# Fitting a nanobody to the helical surface of an MftR domain

How does a binder grip a surface where oily and charged side chains lie side by side? The helices at this site presented leucine, valine and alanine among glutamate, aspartate, arginine and lysine. Covering nonpolar groups generally pays, while taking water away from a charge costs energy unless a partner replaces it.

Our target was an MftR C-terminal domain-containing protein from Micrococcales, possibly a single domain of it: MGSPVPQEVSDELKRVVERWQQLPLDHALSRMPLAREVVQALADRVSGSRGRSHTEVPDLGPAVVMDQLTVMVHDVFVTEPDADPTDVVTALSGIRKGL

The starting nanobody was: QLQLVESGGGLVQAGGSMRLSCAASRNFLFAQMGWHRQAPGKQRELVAKIFFSRTDYADSVKGRFTISRDNTKNTVYLQMNSLKVEDTAVYYCAAWKGKDRPSYWGQGTQVTVSS

In silico complex, binder last:
């Protein structure tokens, strides 16, 4: 069984998570606003595709935010099977380059 | 598929200010957006780029130029203050779609700074 997440998205997500895990705590805290903005934008895309109101993704700290990112990336492709992976790759690459 | 249209260029005196706009034909929320410029006889160079709240600037414009965006208008701005003759160039709006080089370019808008 294959993941609904396209390979190029999965590869970039792995790079983001690995880079995040290498950050000292103070650095990760300084990058939380960027990470949370992207997670929120993906969450809003998912809720929009489901016809639901947007809900704020809770701030659960730097230990959780990469799991939140991973879930939201997965949910985009579950709710939009034909989505162009380029948008999500672009967002993930933007996070990685900002760490 | 994404079309970018610059506006706001023109003639300005050194020390003056100018605001460039770049209208996108569709939503660019997840894209990195930016401005490049090309002076006569020079290579095109990155001026500024923006991705969500993160901004980056060329050293030559830091403290003088500010990039911003309005997602509701699908528009990116470049506020240029303390302009110098050396800032004279054609300014191009650009968008990155997951690659190291821009995927889309506008047609450009001329900025001329007179002494």
């Amino acid at each position: 069984m294959g993941s609904p997440v396209p390979q190029e998205v999965s590869d970039e997500l792995k790079r983001v998570v690995e880079r995040w895990q290498q950050l000292p705590l103070d650095h990760a805290l300084s990058r939380m606003p960027l990470a949370r903005e992207v997670v929120q934008a993906l969450a809003d895309r998912v809720s929009g595709s489901r016809g639901r109101s947007h809900t704020e993704v809770p701030d659960l700290g730097p230990a959780v935010v990469m799991d939140q990112l991973t879930v939201m990336v997965h949910d985009v492709f579950v709710t939009e099977p034909d989505a162009d992976p380029t948008d999500v790759v672009t967002a993930l690459s933007g996070i990685r380059k900002g760490l | 598929q994404l079309q970018l249209v610059e506006s706001g260029g023109g003639l300005v005196q050194a020390g003056g200010s100018m605001r460039l706009s770049c209208a996108a034909s569709r939503n660019f929320l997840f894209a990195q957006m930016g401005w490049h410029r090309q002076a006569p006889g020079k290579q095109r160079e990155l001026v500024a780029k923006i991705f969500f709240s993160r901004t980056d600037y060329a050293d030559s414009v830091k403290g003088r130029f500010t990039i911003s965006r309005d997602n509701t208008k699908n528009t990116v701005y470049l506020q240029m203050n303390s302009l110098k003759v050396e800032d004279t160039a054609v300014y191009y709006c650009a968008a990155w779609k997951g690659k190291d080089r821009p995927s889309y370019w506008g047609q450009g808008t001329q900025v001329t700074v007179s002494s």

Every structure and binding effect here was computed, and none was measured. Residues are numbered sequentially along each chain, without an antibody numbering scheme.

Let's begin with the three binding loops. In CDR1, binder L29 lay against target A41, and F30 against target A41, L42, R45 and A91. In CDR2, F51 covered target L34, V38, A91, G94 and I95, F52 met target E37, V38 and A41, and S53 hydrogen-bonded to target E37. CDR3 supplied salt bridges from binder K97 to target D87 and from binder D100 to target K97. Each step edited the best design so far, which I'll call the reference.

## R54L+K97N

R54L+K97N gave a predicted gain over the starting design and became the reference. In CDR2, arginine had hydrogen-bonded to the backbone of target K97. Leucine gave that up, stayed against target G98 and reached target L34, a plausible nonpolar match. In CDR3, asparagine lost the salt bridge to target D87 but kept touching target T86 and made a backbone hydrogen bond to target T90. Either edit could have driven the gain.

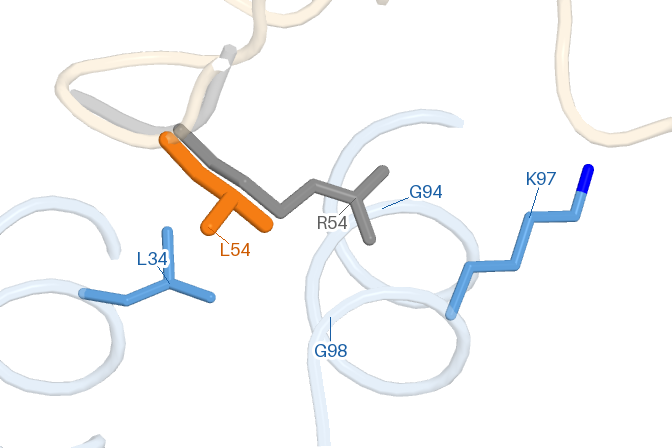
R54L near target L34, K97 and G98, with the old side chain gray, the new one orange and target residues blue. The close-ups each come from a single predicted structure, whose polar contacts are dashed; the text goes by what most predictions agree on, which may be fewer bonds.

## F51V+K99Y

F51V+K99Y brought a large predicted loss. The complex could no longer be modelled reliably, so there were no new contacts to inspect. Valine was probably too small to replace a ring spanning target L34, V38, A91, G94 and I95. The tyrosine in CDR3 may also have mattered, as it replaced a lysine whose backbone had bonded to target K97.

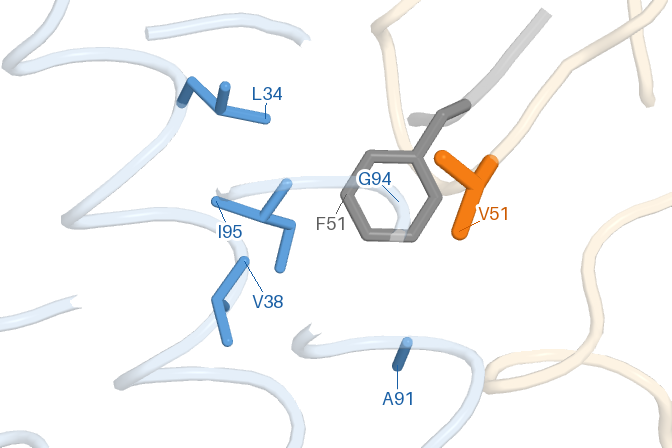
F51V with target L34, V38, A91, G94 and I95.

## F30M+W96M

F30M+W96M underperformed the reference in silico. At binder position 30, methionine kept target L42 and A91 but let go of target A41 and D87, suggesting that a flexible chain covered this patch less well than a flat ring. Binder position 96 only grazed the target before and after. Nearby, binder D100 lost its salt bridge to target K97.

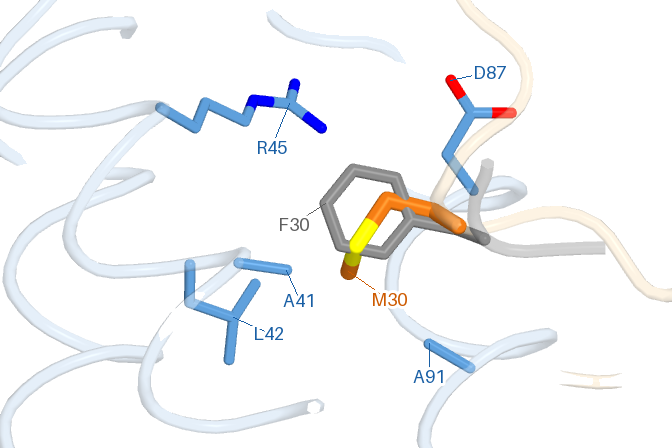
F30M among target A41, L42, R45, D87 and A91.

## F51A+F52K

With F51A+F52K, the nanobody was predicted to bind far more weakly, and no dependable binding arrangement emerged. The neighbouring CDR2 rings had both rested on target V38. Alanine removed most of one side chain, and lysine put a charge in place of the other, which likely dismantled the nonpolar face of the loop.

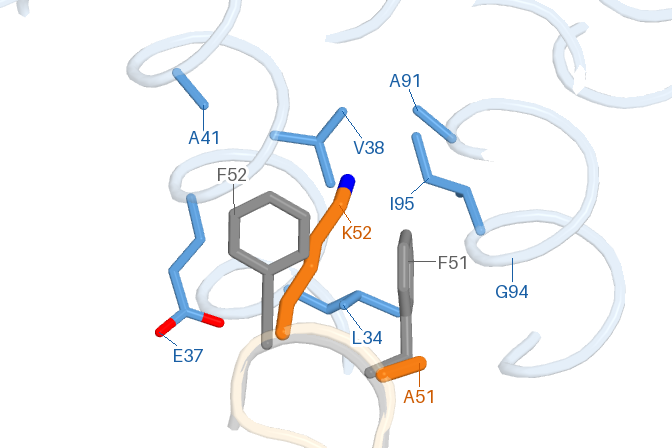
F51A+F52K laid onto the earlier design's pose, beside target L34, E37, V38, A41 and A91.

## L29I+G98H

L29I+G98H outperformed the reference in silico, and both edits were carried forward. Isoleucine in CDR1 brushed target A41 much as leucine had. In CDR3, glycine had only skimmed target V89, T90 and S93, whereas histidine settled against V89. That added packing may have outweighed the loss of binder N97's hydrogen bond to target T90 and binder L54's contact with target G98.

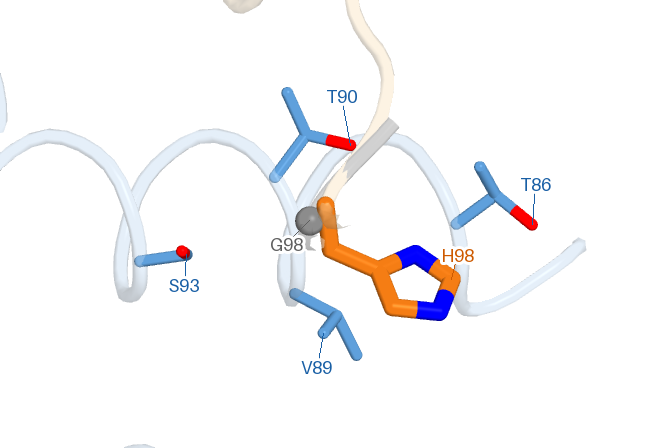
G98H beside target T86, V89, T90 and S93.

## R26K+F52V

R26K+F52V was expected to hurt badly, and it left the nanobody's placement uncertain. In the reference, R26 in CDR1 had formed a salt bridge with target D87, and binder F52 had covered target E37, V38 and A41. Lysine preserved the charge while valine sacrificed the ring, so I suspect F52V more, although this step did not separate them.

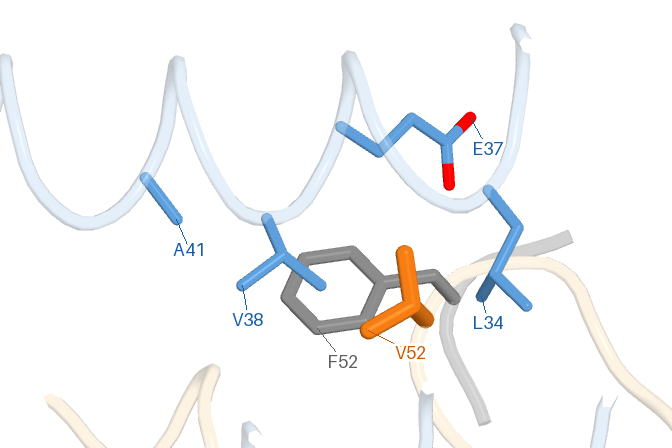
F52V with target L34, E37, V38 and A41.

## F51V+L54V

F51V+L54V produced a predicted loss. Of the broad patch under binder F51, valine retained only target G94, consistent with a side chain too short for the space. Binder V54 still touched target L34 and added target G98. Farther away, the salt bridges from binder R26 and D100 both disappeared.

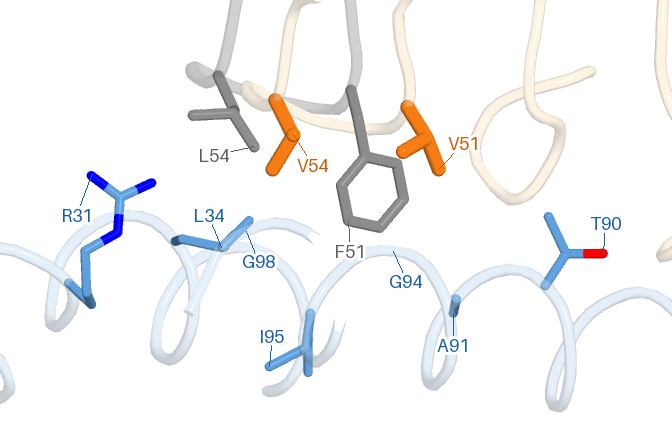
F51V+L54V near target L34, A91, G94, I95 and G98.

## F30Y+S53N

The F30Y+S53N variant was predicted to bind more weakly than the reference. Tyrosine held target L42, D87 and A91 but lost target A41 and R45, perhaps because its hydroxyl was awkward to accommodate. Asparagine in CDR2 traded serine's side-chain hydrogen bond to target E37 for one to the backbone of target P33, and lay against both residues. Binder R26 also lost its salt bridge.

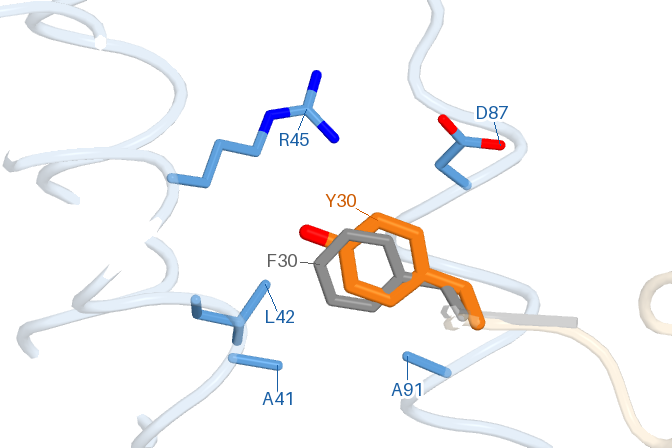
F30Y among target A41, L42, R45, D87 and A91.

## N97I+D100M

N97I+D100M underperformed by a wide margin in silico. Binder position 97 remained in faint contact with target T86 and T90. The clearer change came at binder position 100, where neutral methionine hardly reached target K97 and the salt bridge vanished, as did the one from binder R26. These CDR3 edits apparently surrendered a charge pair without buying any packing.

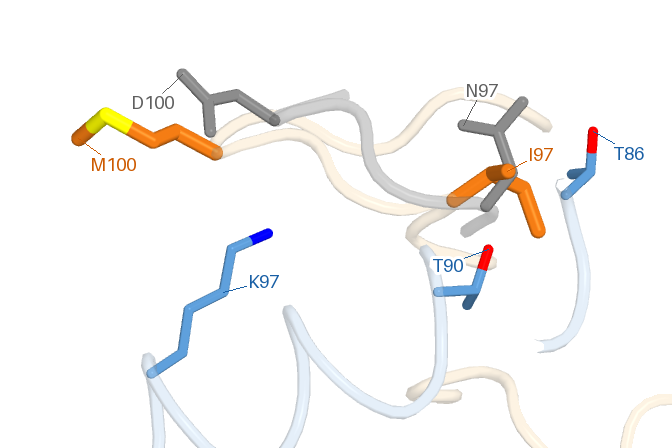
N97I+D100M with target T86, T90 and K97.

## F30Y+W96L

F30Y+W96L came out as a predicted loss. Tyrosine kept target R45 this time but again lost target A41, while leucine in CDR3 grazed target T90 as tryptophan had. Two losses with different companion edits suggested that this patch preferred phenylalanine, though tyrosine was never tested alone.

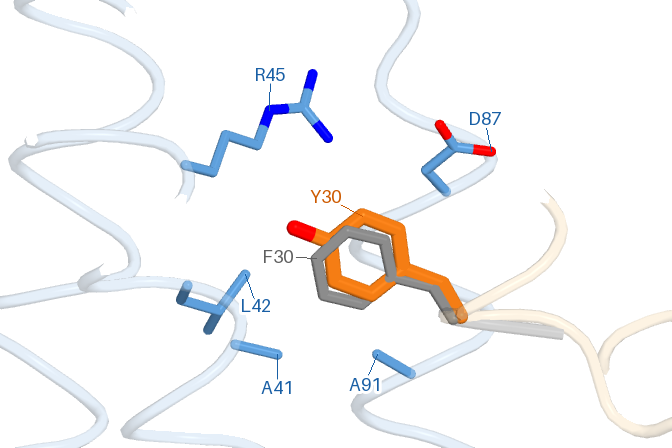
F30Y beside target A41, L42, R45, D87 and A91.

## A31G+K99D+R101E

A31G+K99D+R101E was predicted to bind more tightly and became the reference. Binder D99 made a backbone hydrogen bond to target K97, which the old lysine had only brushed, and binder H98 gained one too. Binder position 31 still skimmed target T90, position 101 had no lasting contact either way, and R26 lost its salt bridge. Turning two positive CDR3 residues negative may have suited the neighbourhood of the target's lysine, but the glycine in CDR1 could also have contributed.

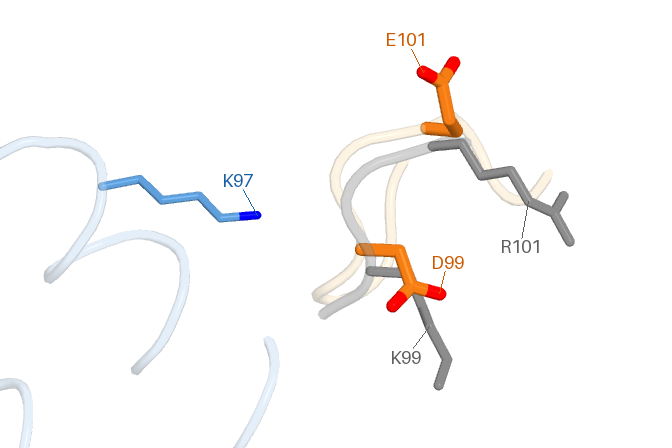
K99D+R101E with target K97.

## F30L+F52L

F30L+F52L led to a large predicted loss, with no trustworthy model of the complex. The original rings had flanked target A41, one extending to target L42 and A91 and the other to target E37 and V38. Leucine is also hydrophobic, so the result suggested that size and shape mattered as well as oiliness.

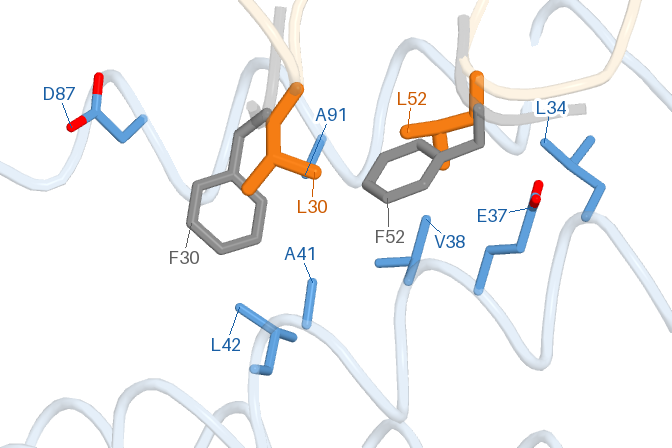
F30L+F52L near target E37, V38, A41, L42 and A91.

## F30V+F51W

F30V+F51W was expected to weaken binding greatly, and the nanobody found no convincing position. Both phenylalanines had touched target A91. Valine may have left a gap in CDR1, and tryptophan may have crowded the surface around target V38 and G94, but neither idea could be checked against new contacts.

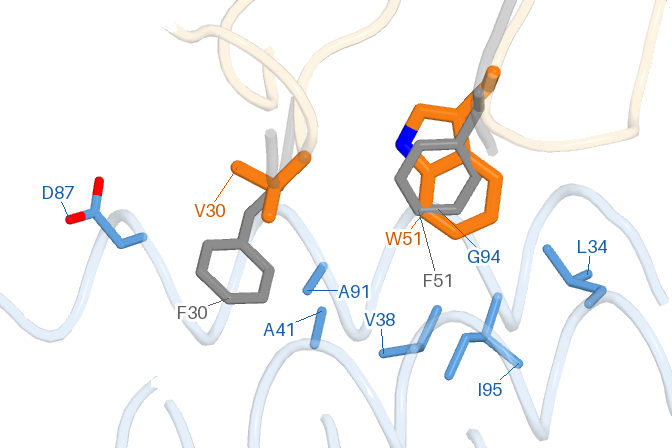
F30V+F51W with target L34, V38, A41, A91 and G94.

## F30L+H98G

F30L+H98G underperformed in silico. Leucine retained target L42, D87 and A91 but fell short of target A41 and R45. Restoring glycine at binder position 98 preserved the backbone hydrogen bonds to target S93 and K97 and removed the packing on target V89. Binder N97 regained contacts with target T86 and T90, apparently too little to compensate.

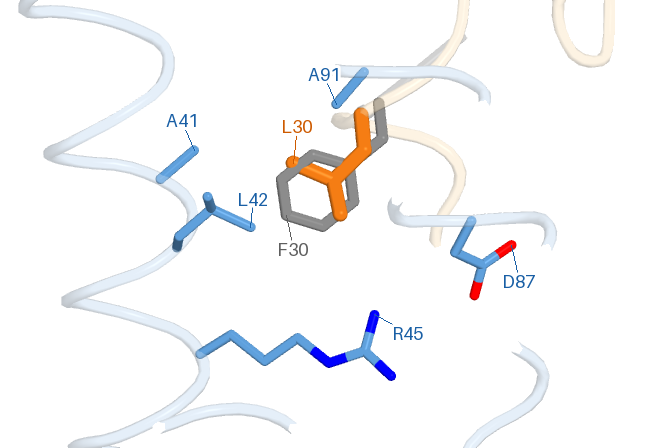
F30L among target A41, L42, R45, D87 and A91.

## F30D+G31F

The F30D+G31F variant was predicted to bind much more weakly. Aspartate abandoned target A41, L42 and R45 and placed a negative charge near target D87, probably adding repulsion to lost packing. The new ring at binder position 31 rested on target T90, which glycine had scarcely touched, but binder H98's backbone hydrogen bonds and D100's salt bridge were lost.

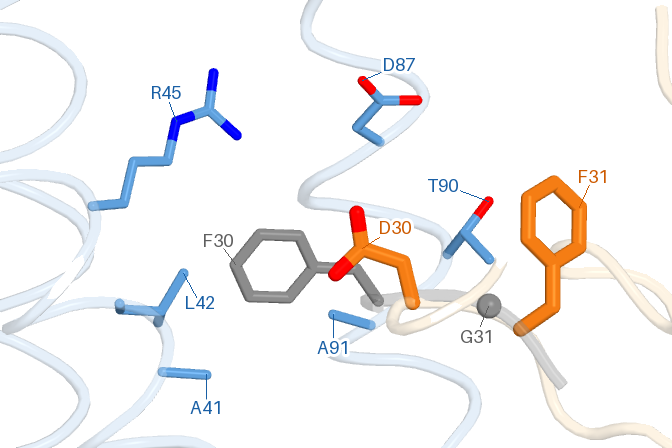
F30D+G31F beside target A41, L42, R45, D87 and T90.

## S53Y+D100E

S53Y+D100E showed a steep predicted loss. Tyrosine gave up serine's side-chain bond to target E37, lay on target P33 and L34, and hydrogen-bonded to the backbone of target S30. Glutamate kept the negative charge yet lost the salt bridge to target K97, and neighbouring CDR3 backbone bonds went too. Its extra methylene may have spoiled the geometry, though the bulky tyrosine could share the blame.

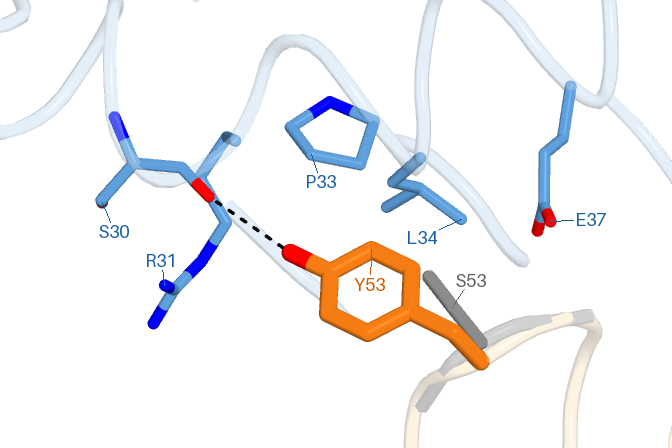
S53Y with target S30, P33, L34 and E37.

## F52L+L54P

F52L+L54P was expected to hurt severely, and the modelled binding mode became unreliable. Leucine removed the ring that had covered target E37, V38 and A41. Binder L54 had been only lightly touching target L34 and G98, but proline restricts the backbone and might have distorted CDR2.

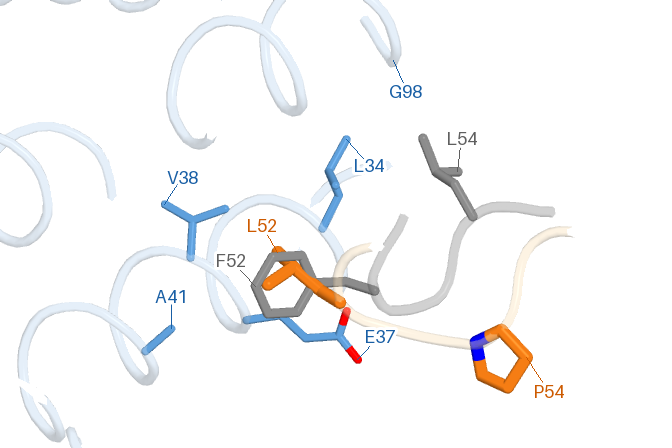
F52L+L54P near target L34, E37, V38, A41 and G98.

## Q32S+S53V

Q32S+S53V delivered a predicted gain and became the reference. Valine lost serine's side-chain hydrogen bond to target E37, kept the backbone one, and nestled against target P33, L34 and E37. Asparagine and tyrosine had also added contacts here in losing variants, so a compact nonpolar shape may have been the advantage. Binder position 32 made no persistent contact before or after, leaving any contribution from it unexplained.

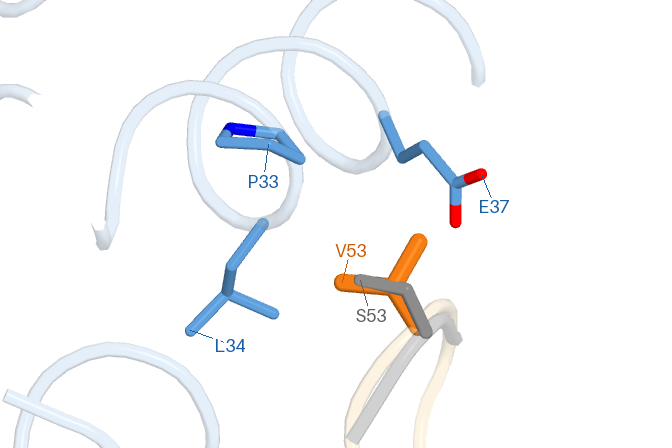
S53V beside target P33, L34 and E37.

## G31T+N97H

G31T+N97H underperformed heavily in silico. Threonine grazed target T90 as glycine had, and histidine leaned on target T86, which asparagine had only brushed. Binder R26 even recovered its salt bridge, and binder F51 its contact with target I95. The contacts did not explain this loss.

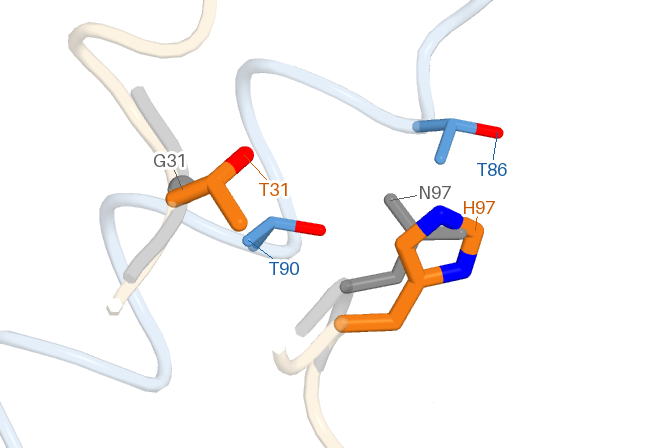
G31T+N97H with target T86 and T90.

## R54L+K97N+L29I+G98H+A31G+K99D+R101E+Q32S+S53V

The best design was the reference established by Q32S+S53V. It carried these nine edits and was predicted to bind far more tightly than the starting nanobody, with a confidently modelled interface.

Its sequence was: QLQLVESGGGLVQAGGSMRLSCAASRNFIFGSMGWHRQAPGKQRELVAKIFFVLTDYADSVKGRFTISRDNTKNTVYLQMNSLKVEDTAVYYCAAWNHDDEPSYWGQGTQVTVSS

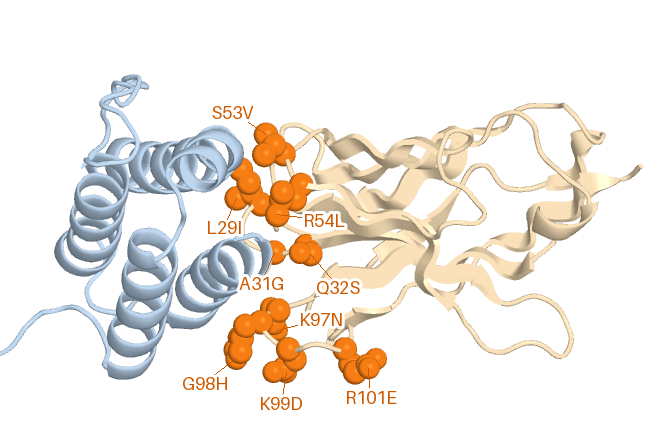
The whole final complex, with the target pale blue, the binder pale orange and side chains that differ from the start as orange spheres.

So what did this target want? Because edits always came in groups, the answer for each position is an inference. Above all, the predictions favored three binder phenylalanines: F30 on target A41, L42, R45, D87 and A91, F51 on target L34, V38, A91 and G94, and F52 on target E37, V38 and A41. Beside them, they favored nonpolar V53 and L54 around target L34. In CDR3, they favored H98 against target V89 and T90, and the short acidic side chain of D100 paired with target K97, with acidic neighbours on either side.

The predictions argued against shrinking, enlarging or charging the three rings, placing an acid near target D87, or replacing binder D100, even with glutamate. Larger residues at binder position 31 and proline at 54 appeared only in heavy predicted losses. Overall, they favored flat aromatic cover for the nonpolar parts of the helices, modest packing around it, and a well-placed opposite charge at the edge.